A glutamate on a helix, flanked by a leucine and an arginine, marks the site on large ribosomal subunit protein uL18 from Liberibacter. The binder is an antibody Fv, with each chain numbered sequentially and not by an antibody scheme. Every structure here is a model, and every binding outcome a prediction drawn from it.

Target sequence: MATKKKVLARRISRIRRHLKSVSRGRLRLSVCRSSKHIYGQIIDDSIGHTLVSASSLNEPLRSSLKTGANIVAATAVGNLLVERAVKVGVKSVYFDRGKHLYCGRIAALADAVRKGGVSF

Starting antibody: VH: QITLKESGPTLVKPTQTLTLTCTVSGFSLAIYYVNWIRQPPGKALEWLGVIGLEGFTVYNAAFMSRLTITKDNSKNQVVLTMNNMDPVDTATYYCARDILFSMWQSFDYWGQGTLVTVSS VL: DIQMTQSPSSLSASVGDRVTITCKASQDISDDLAWYQQKPGKAPKLLIYDASKRHTGVPDRFSGSGYGTDFTFTISSLQPEDIATYFCQQYSNYPSTFGQGTKLEIK

In silico complex, binder last:
């Protein structure tokens, strides 16, 4: 898990370009963070729509979390995202962490999604 | 302080429906998963199922035809319903919380358990 | 379903002894394995998760190791309060499954 993500993190610009070229018909797990919050969404690029999303800024997590800035929050967002994803039939995605550097929160969210049954 | 407590009938007749309530305190059902597990006298633990953050459920295939798990986050309650009880279903029934930083089925806090006897 | 086989089924040891219990999975579960202690009439207590990580508050005499299919749980120096049944749990695949347990007694 961590080694695979570190490789993607070190090669982000080439990986992102390659993923677009081979990702036809596949769904995209998009993750981003701010200093206070973390966000995840699964996007169907073929129709330009977000299928599911979760964040530490929105309910039900906003009122349940002490902060959006830590590993607990990242894991909680990932858990909620994968539950929503599985409910609508998402089985596999490709991971797009954008230009964010590898960090514990990005990895924690991604790990929760994979452990919840979405392959990537 | 994190607690879980099972409540419900301790004696059920064959063919009747069992309903058990797990009342939780000290953590949010919007963040943590709750599982039902049972232990027949002198035998290994058997995982029954898990309810997700927004009500998505996964059931052990051996029980899924007669098993329902529901919850109400505002009441801090998770409810197990098992239809068509049989004497072989005599067991101590537990609810347990997933540890957040592991796979969702490693259980860091358990209720005390309630013995349910199924007999005429 | 993934079968979890523990050895031994029971064990007698003296205070201060090193105790080792093994658990074998019927297929690769990576490190998705936990160890529990259960005293008579009580709920299980989590000791080790992810094969080797001690849960909060667990004494360091308890340890675990393994990856894949073969897992080991060790008590480095047995204490009188360690009398219990110990069992493993896999959580790599649904349904989660448990070993049959090892009953530990003090001589």
């Amino acid at each position: 898990m961590a080694t695979k993500k570190k490789v993607l993190a070190r090669r982000i610009s080439r990986i992102r370009r390659h993923l677009k070229s081979v990702s036809r018909g596949r769904l995209r797990l998009s993750v981003c963070r701010s200093s206070k919050h973390i966000y995840g969404q699964i996007i169907d690029d073929s129709i330009g729509h977000t299928l599911v999303s979760a964040s530490s800024l929105n309910e039900p997590l906003r009122s349940s979390l002490k902060t959006g800035a830590n590993i607990v929050a990242a894991t909680a967002v990932g858990n909620l995202l994968v539950e929503r994803a599985v409910k609508v039939g998402v089985k596999s995605v490709y991971f797009d962490r954008g230009k964010h550097l590898y960090c514990g929160r990005i990895a924690a969210l991604a790990d929760a999604v994979r452990k919840g049954g979405v392959s990537f | 302080q994190i607690t879980l407590k099972e409540s419900g009938p301790t004696l059920v007749k064959p063919t009747q429906t069992l309903t058990l309530t797990c009342t939780v305190s000290g953590f949010s059902l919007a963040i943590y998963y709750v599982n039902w597990i049972r232990q027949p006298p002198g035998k290994a633990l058997e995982w029954l199922g898990v309810i997700g953050l927004e009500g998505f459920t996964v059931y052990n295939a051996a029980f899924m035809s007669r098993l329902t798990i529901t919850k109400d986050n505002s009441k801090n309650q998770v409810v197990l319903t098992m239809n068509n009880m049989d004497p072989v279903d005599t067991a101590t029934y537990y609810c347990a919380r997933d540890i957040l930083f592991s796979m969702w089925q490693s259980f860091d806090y358990w209720g005390q358990g309630t013995l349910v006897t199924v007999s005429s | 379903d993934i079968q979890m086989t523990q050895s031994p089924s029971s064990l007698s040891a003296s205070v201060g002894d090193r105790v080792t219990i093994t658990c074998k999975a019927s297929q690769d579960i990576s490190d998705d394995l936990a160890w529990y202690q259960q005293k008579p009439g009580k709920a299980p207590k989590l000791l080790i998760y992810d094969a080797s990580k001690r849960h909060t508050g667990v004494p360091d005499r308890f340890s675990g190791s393994g990856y894949g299919t073969d897992f080991t749980f060790t008590i480095s120096s047995l204490q009188p309060e360690d009398i219990a049944t110990y069992f493993c749990q896999q959580y790599s695949n649904y349904p989660s499954t448990f070993g049959q347990g090892t009953k530990l007694e003090i001589k």

That glutamate is target E83, and at the start it hydrogen-bonds to the backbone of heavy-chain L53, E54 and F56 in CDR-H2. Heavy-chain E54 also forms a salt bridge with target R84. CDR-H1 reaches target P60, S64, L65 and N79, while CDR-H3 rests against target V72, T75 and G116. Each trial modifies the parent sequence, meaning the best design so far.

## Trial 1: Lysine in CDR-H1

Is heavy-chain Y33->K worth making? Not for binding, where no change is expected. The tyrosine hydrogen-bonds to the backbone of target N79, which the lysine only grazes. Contacts with target P60 and G116 also go, but target K115 gains packing from heavy-chain W104 and a salt bridge from light-chain D32. These shifts may cancel out, and the parent sequence keeps its tyrosine.

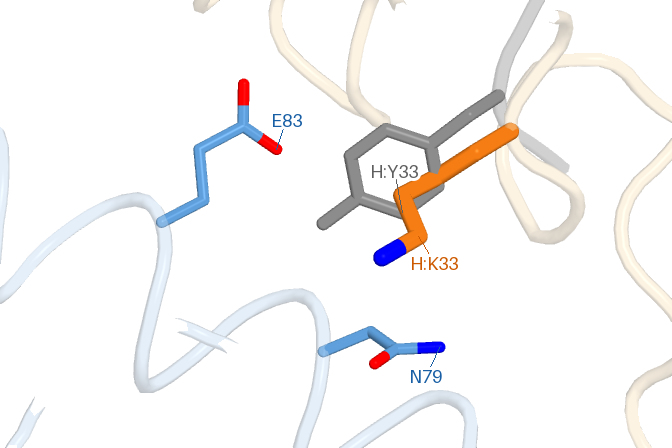
Heavy-chain Y33->K, with the old side chain in gray, the new one in orange, and target N79 and E83 in blue. Here and below, any dashes link polar atoms that lie close in one sampled model; the discussion ignores those that don't recur across predictions.

## Trial 2: Asparagine in CDR-H3

What is the likely effect of heavy-chain L100->N? A large loss in predicted binding. The leucine lies against target V72 and T75, and with asparagine the antibody cannot be placed reliably. A polar amide is presumably a poor cover for the methyl groups of valine and threonine. The leucine stays.

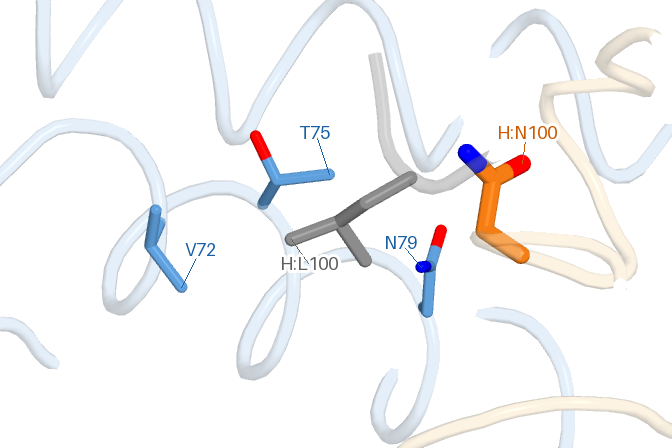
Heavy-chain L100->N, overlaid on the parent pose, with target V72, T75 and N79.

## Trial 3: Two charges and a smaller ring

How do heavy-chain S28->R, Y33->D and W104->Y together change affinity? They are predicted to lower it sharply. In the parent sequence, the serine hydrogen-bonds to target S64, the tyrosine bonds to the backbone of target N79, and the tryptophan leans on target G116. The variant has no dependable pose, so its contacts are unknown and no single substitution can be blamed. None is kept.

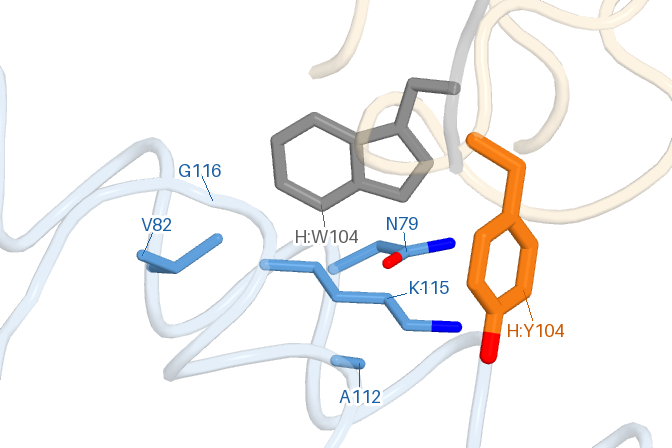
Heavy-chain W104->Y, overlaid on the parent pose, with target N79, V82, A112, K115 and G116.

## Trial 4: Three hydrophobic positions

Do heavy-chain I31->N, F101->G and W104->L tend to improve or spoil binding? They are predicted to spoil it badly. Beforehand, the isoleucine covers target S64 and L65, the tryptophan meets target G116, and the phenylalanine brushes target I71, V72, T75 and K115. Afterward, the antibody's placement is uncertain. Removing so much nonpolar surface is a plausible cause, though the three effects cannot be separated. The parent sequence stands.

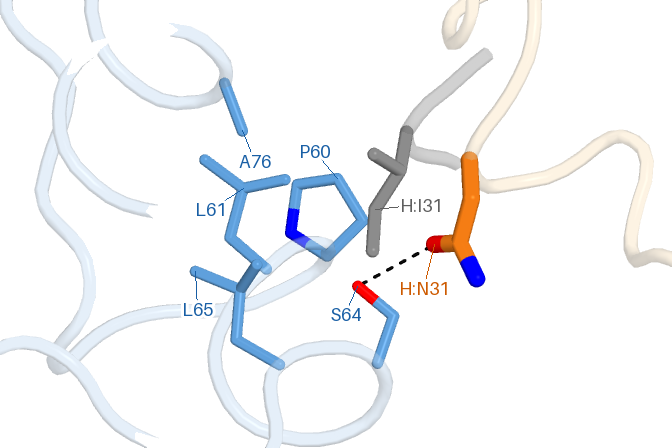
Heavy-chain I31->N with target P60, L61, S64, L65 and A76.

## Trial 5: Methionine in CDR-H3

Would heavy-chain F101->M pay off? Probably not, as predicted binding is about the same. The flexible methionine settles against target V72, which the ring only skims. That closer fit apparently adds little, and the substitution is not carried forward.

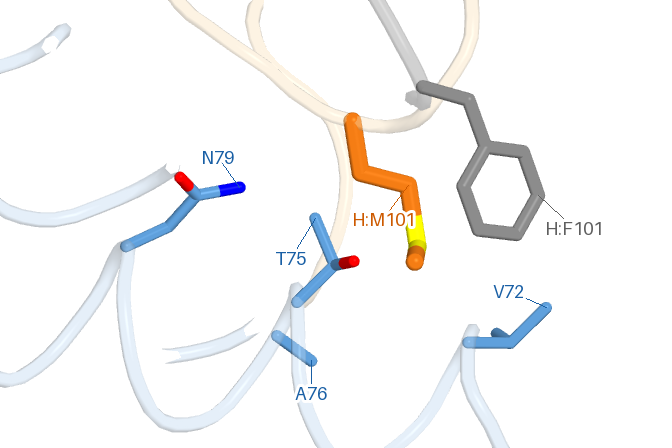
Heavy-chain F101->M, with the parent overlaid on the new pose, beside target V72, T75, A76 and N79.

## Trial 6: Arginine in CDR-H3

What should we expect from heavy-chain Q105->R? A gain in predicted binding. Neither side chain holds a steady contact with the target, so the effect may be indirect. Heavy-chain Y33 gives up the backbone of target N79 to hydrogen-bond with target E83, and both it and heavy-chain L53 now press against that glutamate. Meanwhile, heavy-chain A30 leaves target P60, and heavy-chain F56 loses its backbone bond to target E83. The arginine joins the parent sequence.

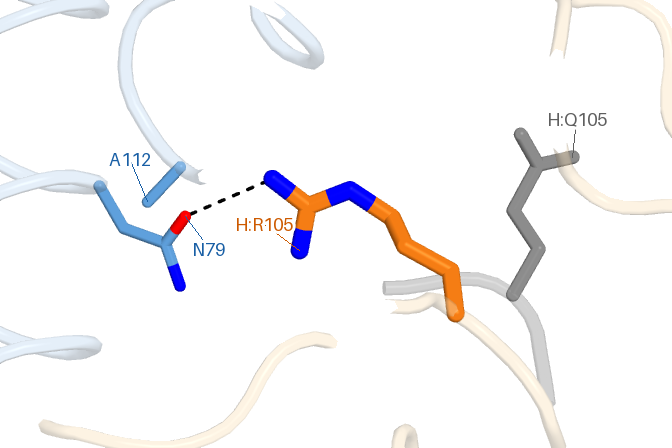
Heavy-chain Q105->R, with the parent overlaid on the new pose, beside target N79 and A112.

## Trial 7: Alanine in CDR-H3

How does heavy-chain F101->A change affinity? It is predicted to raise it. Ring and methyl group alike make only glancing contact with target I71, and heavy-chain M103 actually loses its packing against target A108 and D111. The contacts do not explain the gain. Since methionine here is neutral, one inference is that the loop prefers a much smaller residue. The alanine is carried forward.

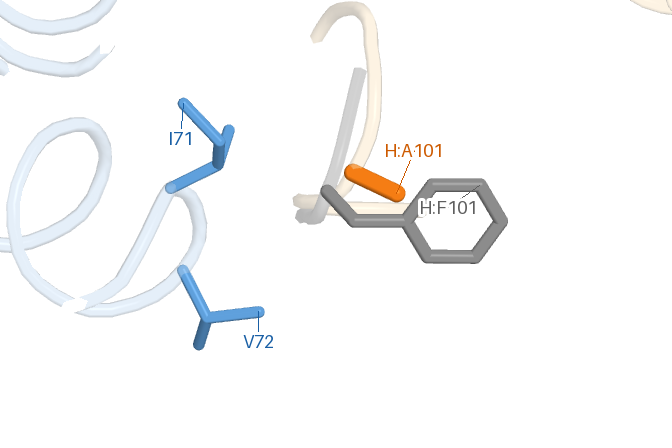
Heavy-chain F101->A with target I71 and V72.

## Trial 8: CDR-H3 and CDR-L2

Does combining heavy-chain I99->N and M103->P with light-chain H55->F help or harm binding? It is predicted to help. Where the methionine merely grazes target K115, the proline sits against target D111 and A112. The other two positions have no stable target contact before or after.

Heavy-chain R105 now hydrogen-bonds to target N79, as heavy-chain L53 loses contact with that residue. Target K115 trades a salt bridge with light-chain D32 for hydrogen bonds to the backbone of light-chain Y91 and S92. Proline may stiffen the loop in a useful shape, but the credit belongs to the set, and all three enter the parent sequence.

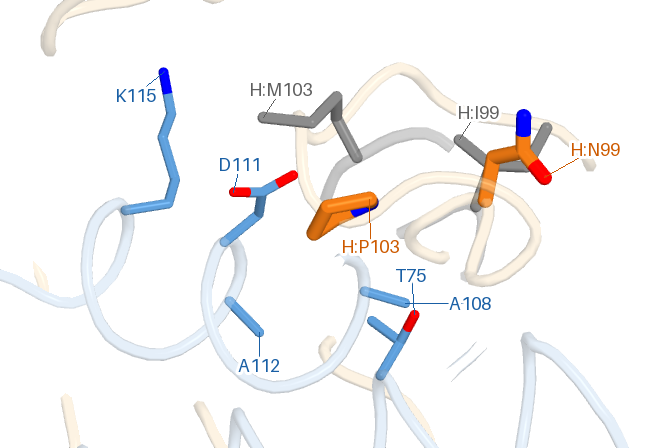
Heavy-chain M103->P and I99->N with target T75, A108, D111, A112 and K115.

## Trial 9: Tyrosine in CDR-H2

Is there anything to gain from heavy-chain F56->Y? No real change in binding is expected. Either ring lies against target E83, and the added hydroxyl finds no new partner on the target. The phenylalanine remains.

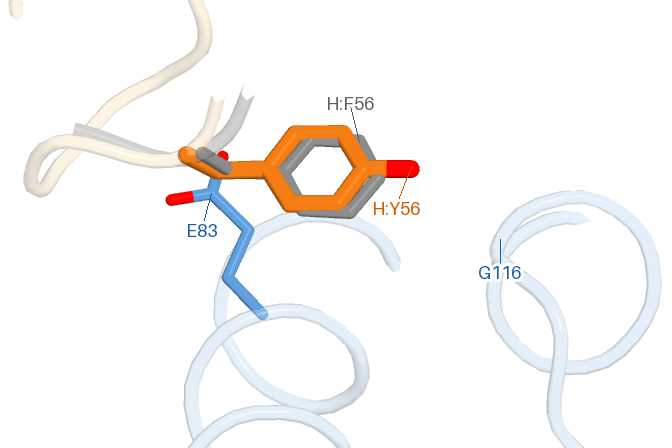
Heavy-chain F56->Y with target E83 and G116.

## Trial 10: Arginine in CDR-H2

What is heavy-chain F56->R likely to do? Binding is predicted to fall. The arginine keeps the contact with target E83, adds a backbone hydrogen bond to it, touches target V86 and bonds to the backbone of target G116. The backbone of heavy-chain G55 also engages the glutamate. However, target E83 loses its hydrogen bond from heavy-chain Y33 and its packing against both that tyrosine and heavy-chain L53. Those losses may outweigh the additions, and the substitution is dropped.

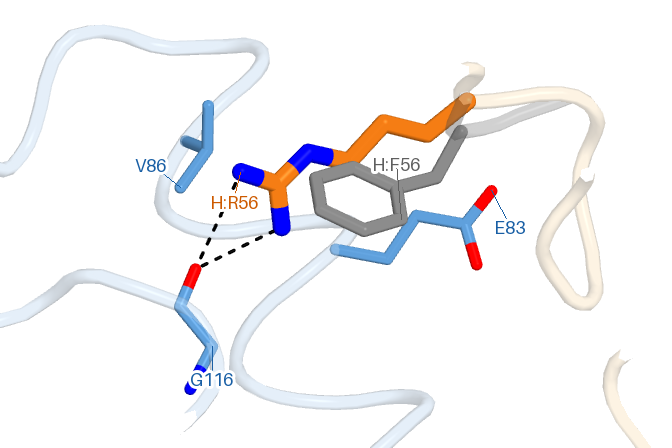
Heavy-chain F56->R with target E83, V86 and G116.

## Trial 11: Aspartate in CDR-L3

How does light-chain Y91->D affect affinity? It is predicted to leave it about unchanged. An acid near target K115 might suggest a salt bridge, yet the aspartate hardly reaches the lysine, and the backbone bonds from light-chain positions 91 and 92 both disappear. Those bonds therefore seem dispensable. The parent sequence is unchanged.

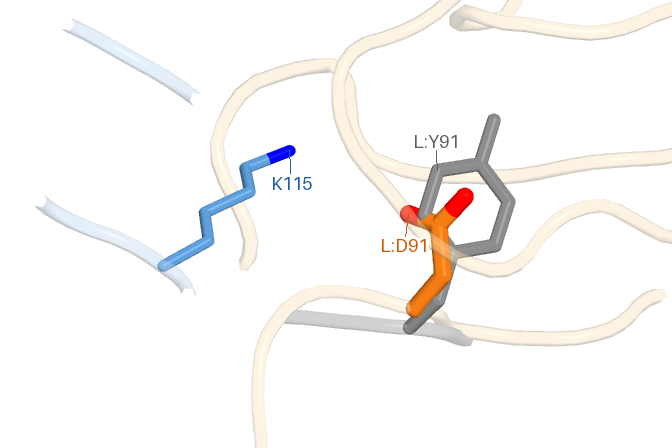
Light-chain Y91->D with target K115.

## Trial 12: Asparagine in CDR-H2

Does heavy-chain F56->N tend to strengthen or weaken binding? It weakens it in the prediction. The asparagine still rests on target E83 and adds a hydrogen bond to its backbone, so the contacts alone do not account for the loss. With tyrosine tolerated and arginine also disfavored, the position appears to prefer an aromatic ring to extra polar bonds. Phenylalanine is retained.

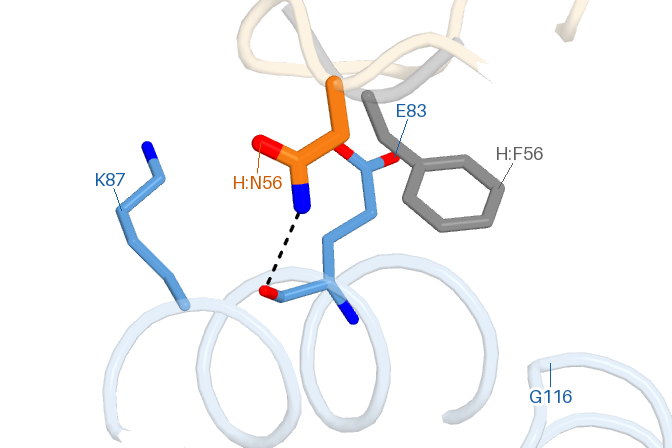
Heavy-chain F56->N with target E83, K87 and G116.

## Trial 13: Glutamate in CDR-H1

Is heavy-chain Y32->E worthwhile? Probably not, since predicted binding falls steeply. The tyrosine touches target V72 only lightly, and the glutamate makes no lasting contact. Target K115 regains its salt bridge with light-chain D32 and loses its bond to light-chain S92. These changes hardly explain so large a drop, though the ring may support the neighboring loops. The tyrosine stays.

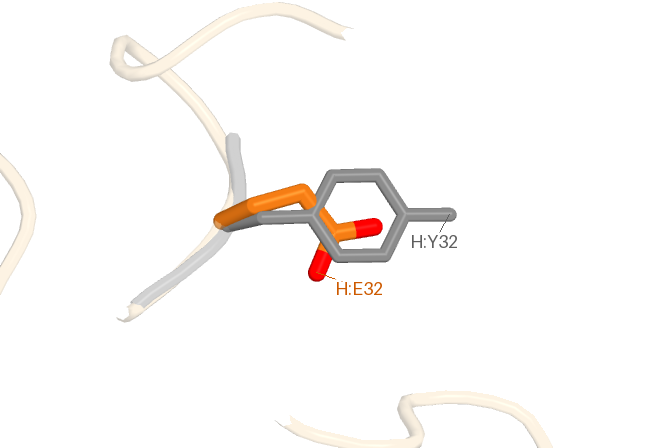
Heavy-chain Y32->E, with the parent overlaid on the new pose and no target residue near enough to draw.

## Trial 14: Phenylalanine in CDR-H1

What is the likely result of heavy-chain Y33->F? A loss in predicted binding. Without its hydroxyl, the ring still meets target N79 but neither bonds to nor covers target E83, and heavy-chain L53 loses its packing there too. Heavy-chain G55 and F56 gain backbone bonds to that glutamate, and the latter reaches target V86, apparently without compensating.

Lysine's earlier neutrality at this position may reflect a parent sequence in which the tyrosine does not yet engage target E83. The hydroxyl seems to matter once it does, and tyrosine is kept.

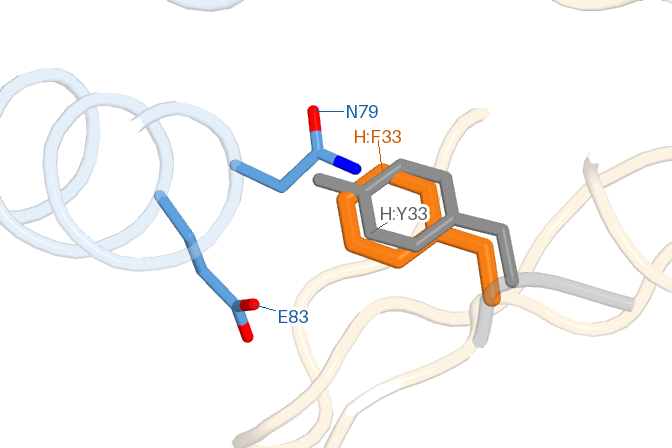
Heavy-chain Y33->F with target N79 and E83.

## Trial 15: CDR-H3 and CDR-L1

How do heavy-chain P103->M and S106->A, with light-chain S30->R, change affinity? They are predicted to lower it greatly. The proline's contacts with target D111 and A112 give way to methionine's with target A108 and D111, while the other two positions make no steady contact in either form. Heavy-chain W104 comes off target D111, and target K115 swaps light-chain S92 for light-chain D32. This fits a loop-shaping role for proline, but again it is not tested alone. None of the three is adopted.

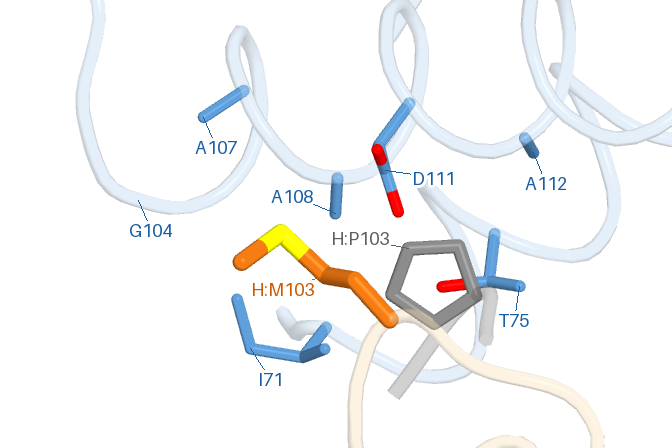
Heavy-chain P103->M with target I71, T75, G104, A107, A108, D111 and A112.

## The resulting design

The best design carries heavy-chain I99->N, F101->A, M103->P and Q105->R, plus light-chain H55->F. It is predicted to bind far better than the start, with a confidently modelled interface.

Final antibody: VH: QITLKESGPTLVKPTQTLTLTCTVSGFSLAIYYVNWIRQPPGKALEWLGVIGLEGFTVYNAAFMSRLTITKDNSKNQVVLTMNNMDPVDTATYYCARDNLASPWRSFDYWGQGTLVTVSS VL: DIQMTQSPSSLSASVGDRVTITCKASQDISDDLAWYQQKPGKAPKLLIYDASKRFTGVPDRFSGSGYGTDFTFTISSLQPEDIATYFCQQYSNYPSTFGQGTKLEIK

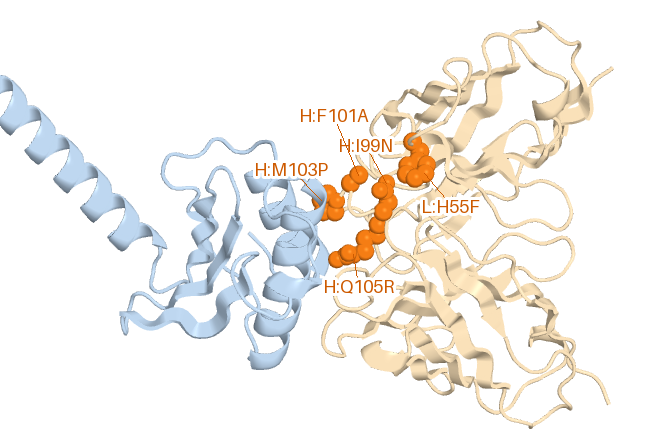
The final complex, with the target in pale blue, the antibody in pale orange, and side chains that differ from the start as orange spheres.

So what does this target want from a binder? Around target E83, the predictions favor heavy-chain Y33 with its hydroxyl and an aromatic ring at heavy-chain 56. Heavy-chain L53 and E54, never varied, supply backbone bonds to that glutamate, cover for target L80 and a salt bridge to target R84. Target V72 and T75 appear to want a nonpolar partner, heavy-chain L100.

Elsewhere in the heavy chain, the predictions favor a small residue at 101 and arginine at 105, which ends up against target N79 and K115. Heavy-chain I31 on target S64 and L65, and heavy-chain P103 and W104 along the helix bearing target D111, have support only from combined substitutions.

The predictions argue against asparagine at heavy-chain 100, glutamate at heavy-chain 32, and trading the ring at heavy-chain 56 for arginine or asparagine, even when the trade brings new hydrogen bonds.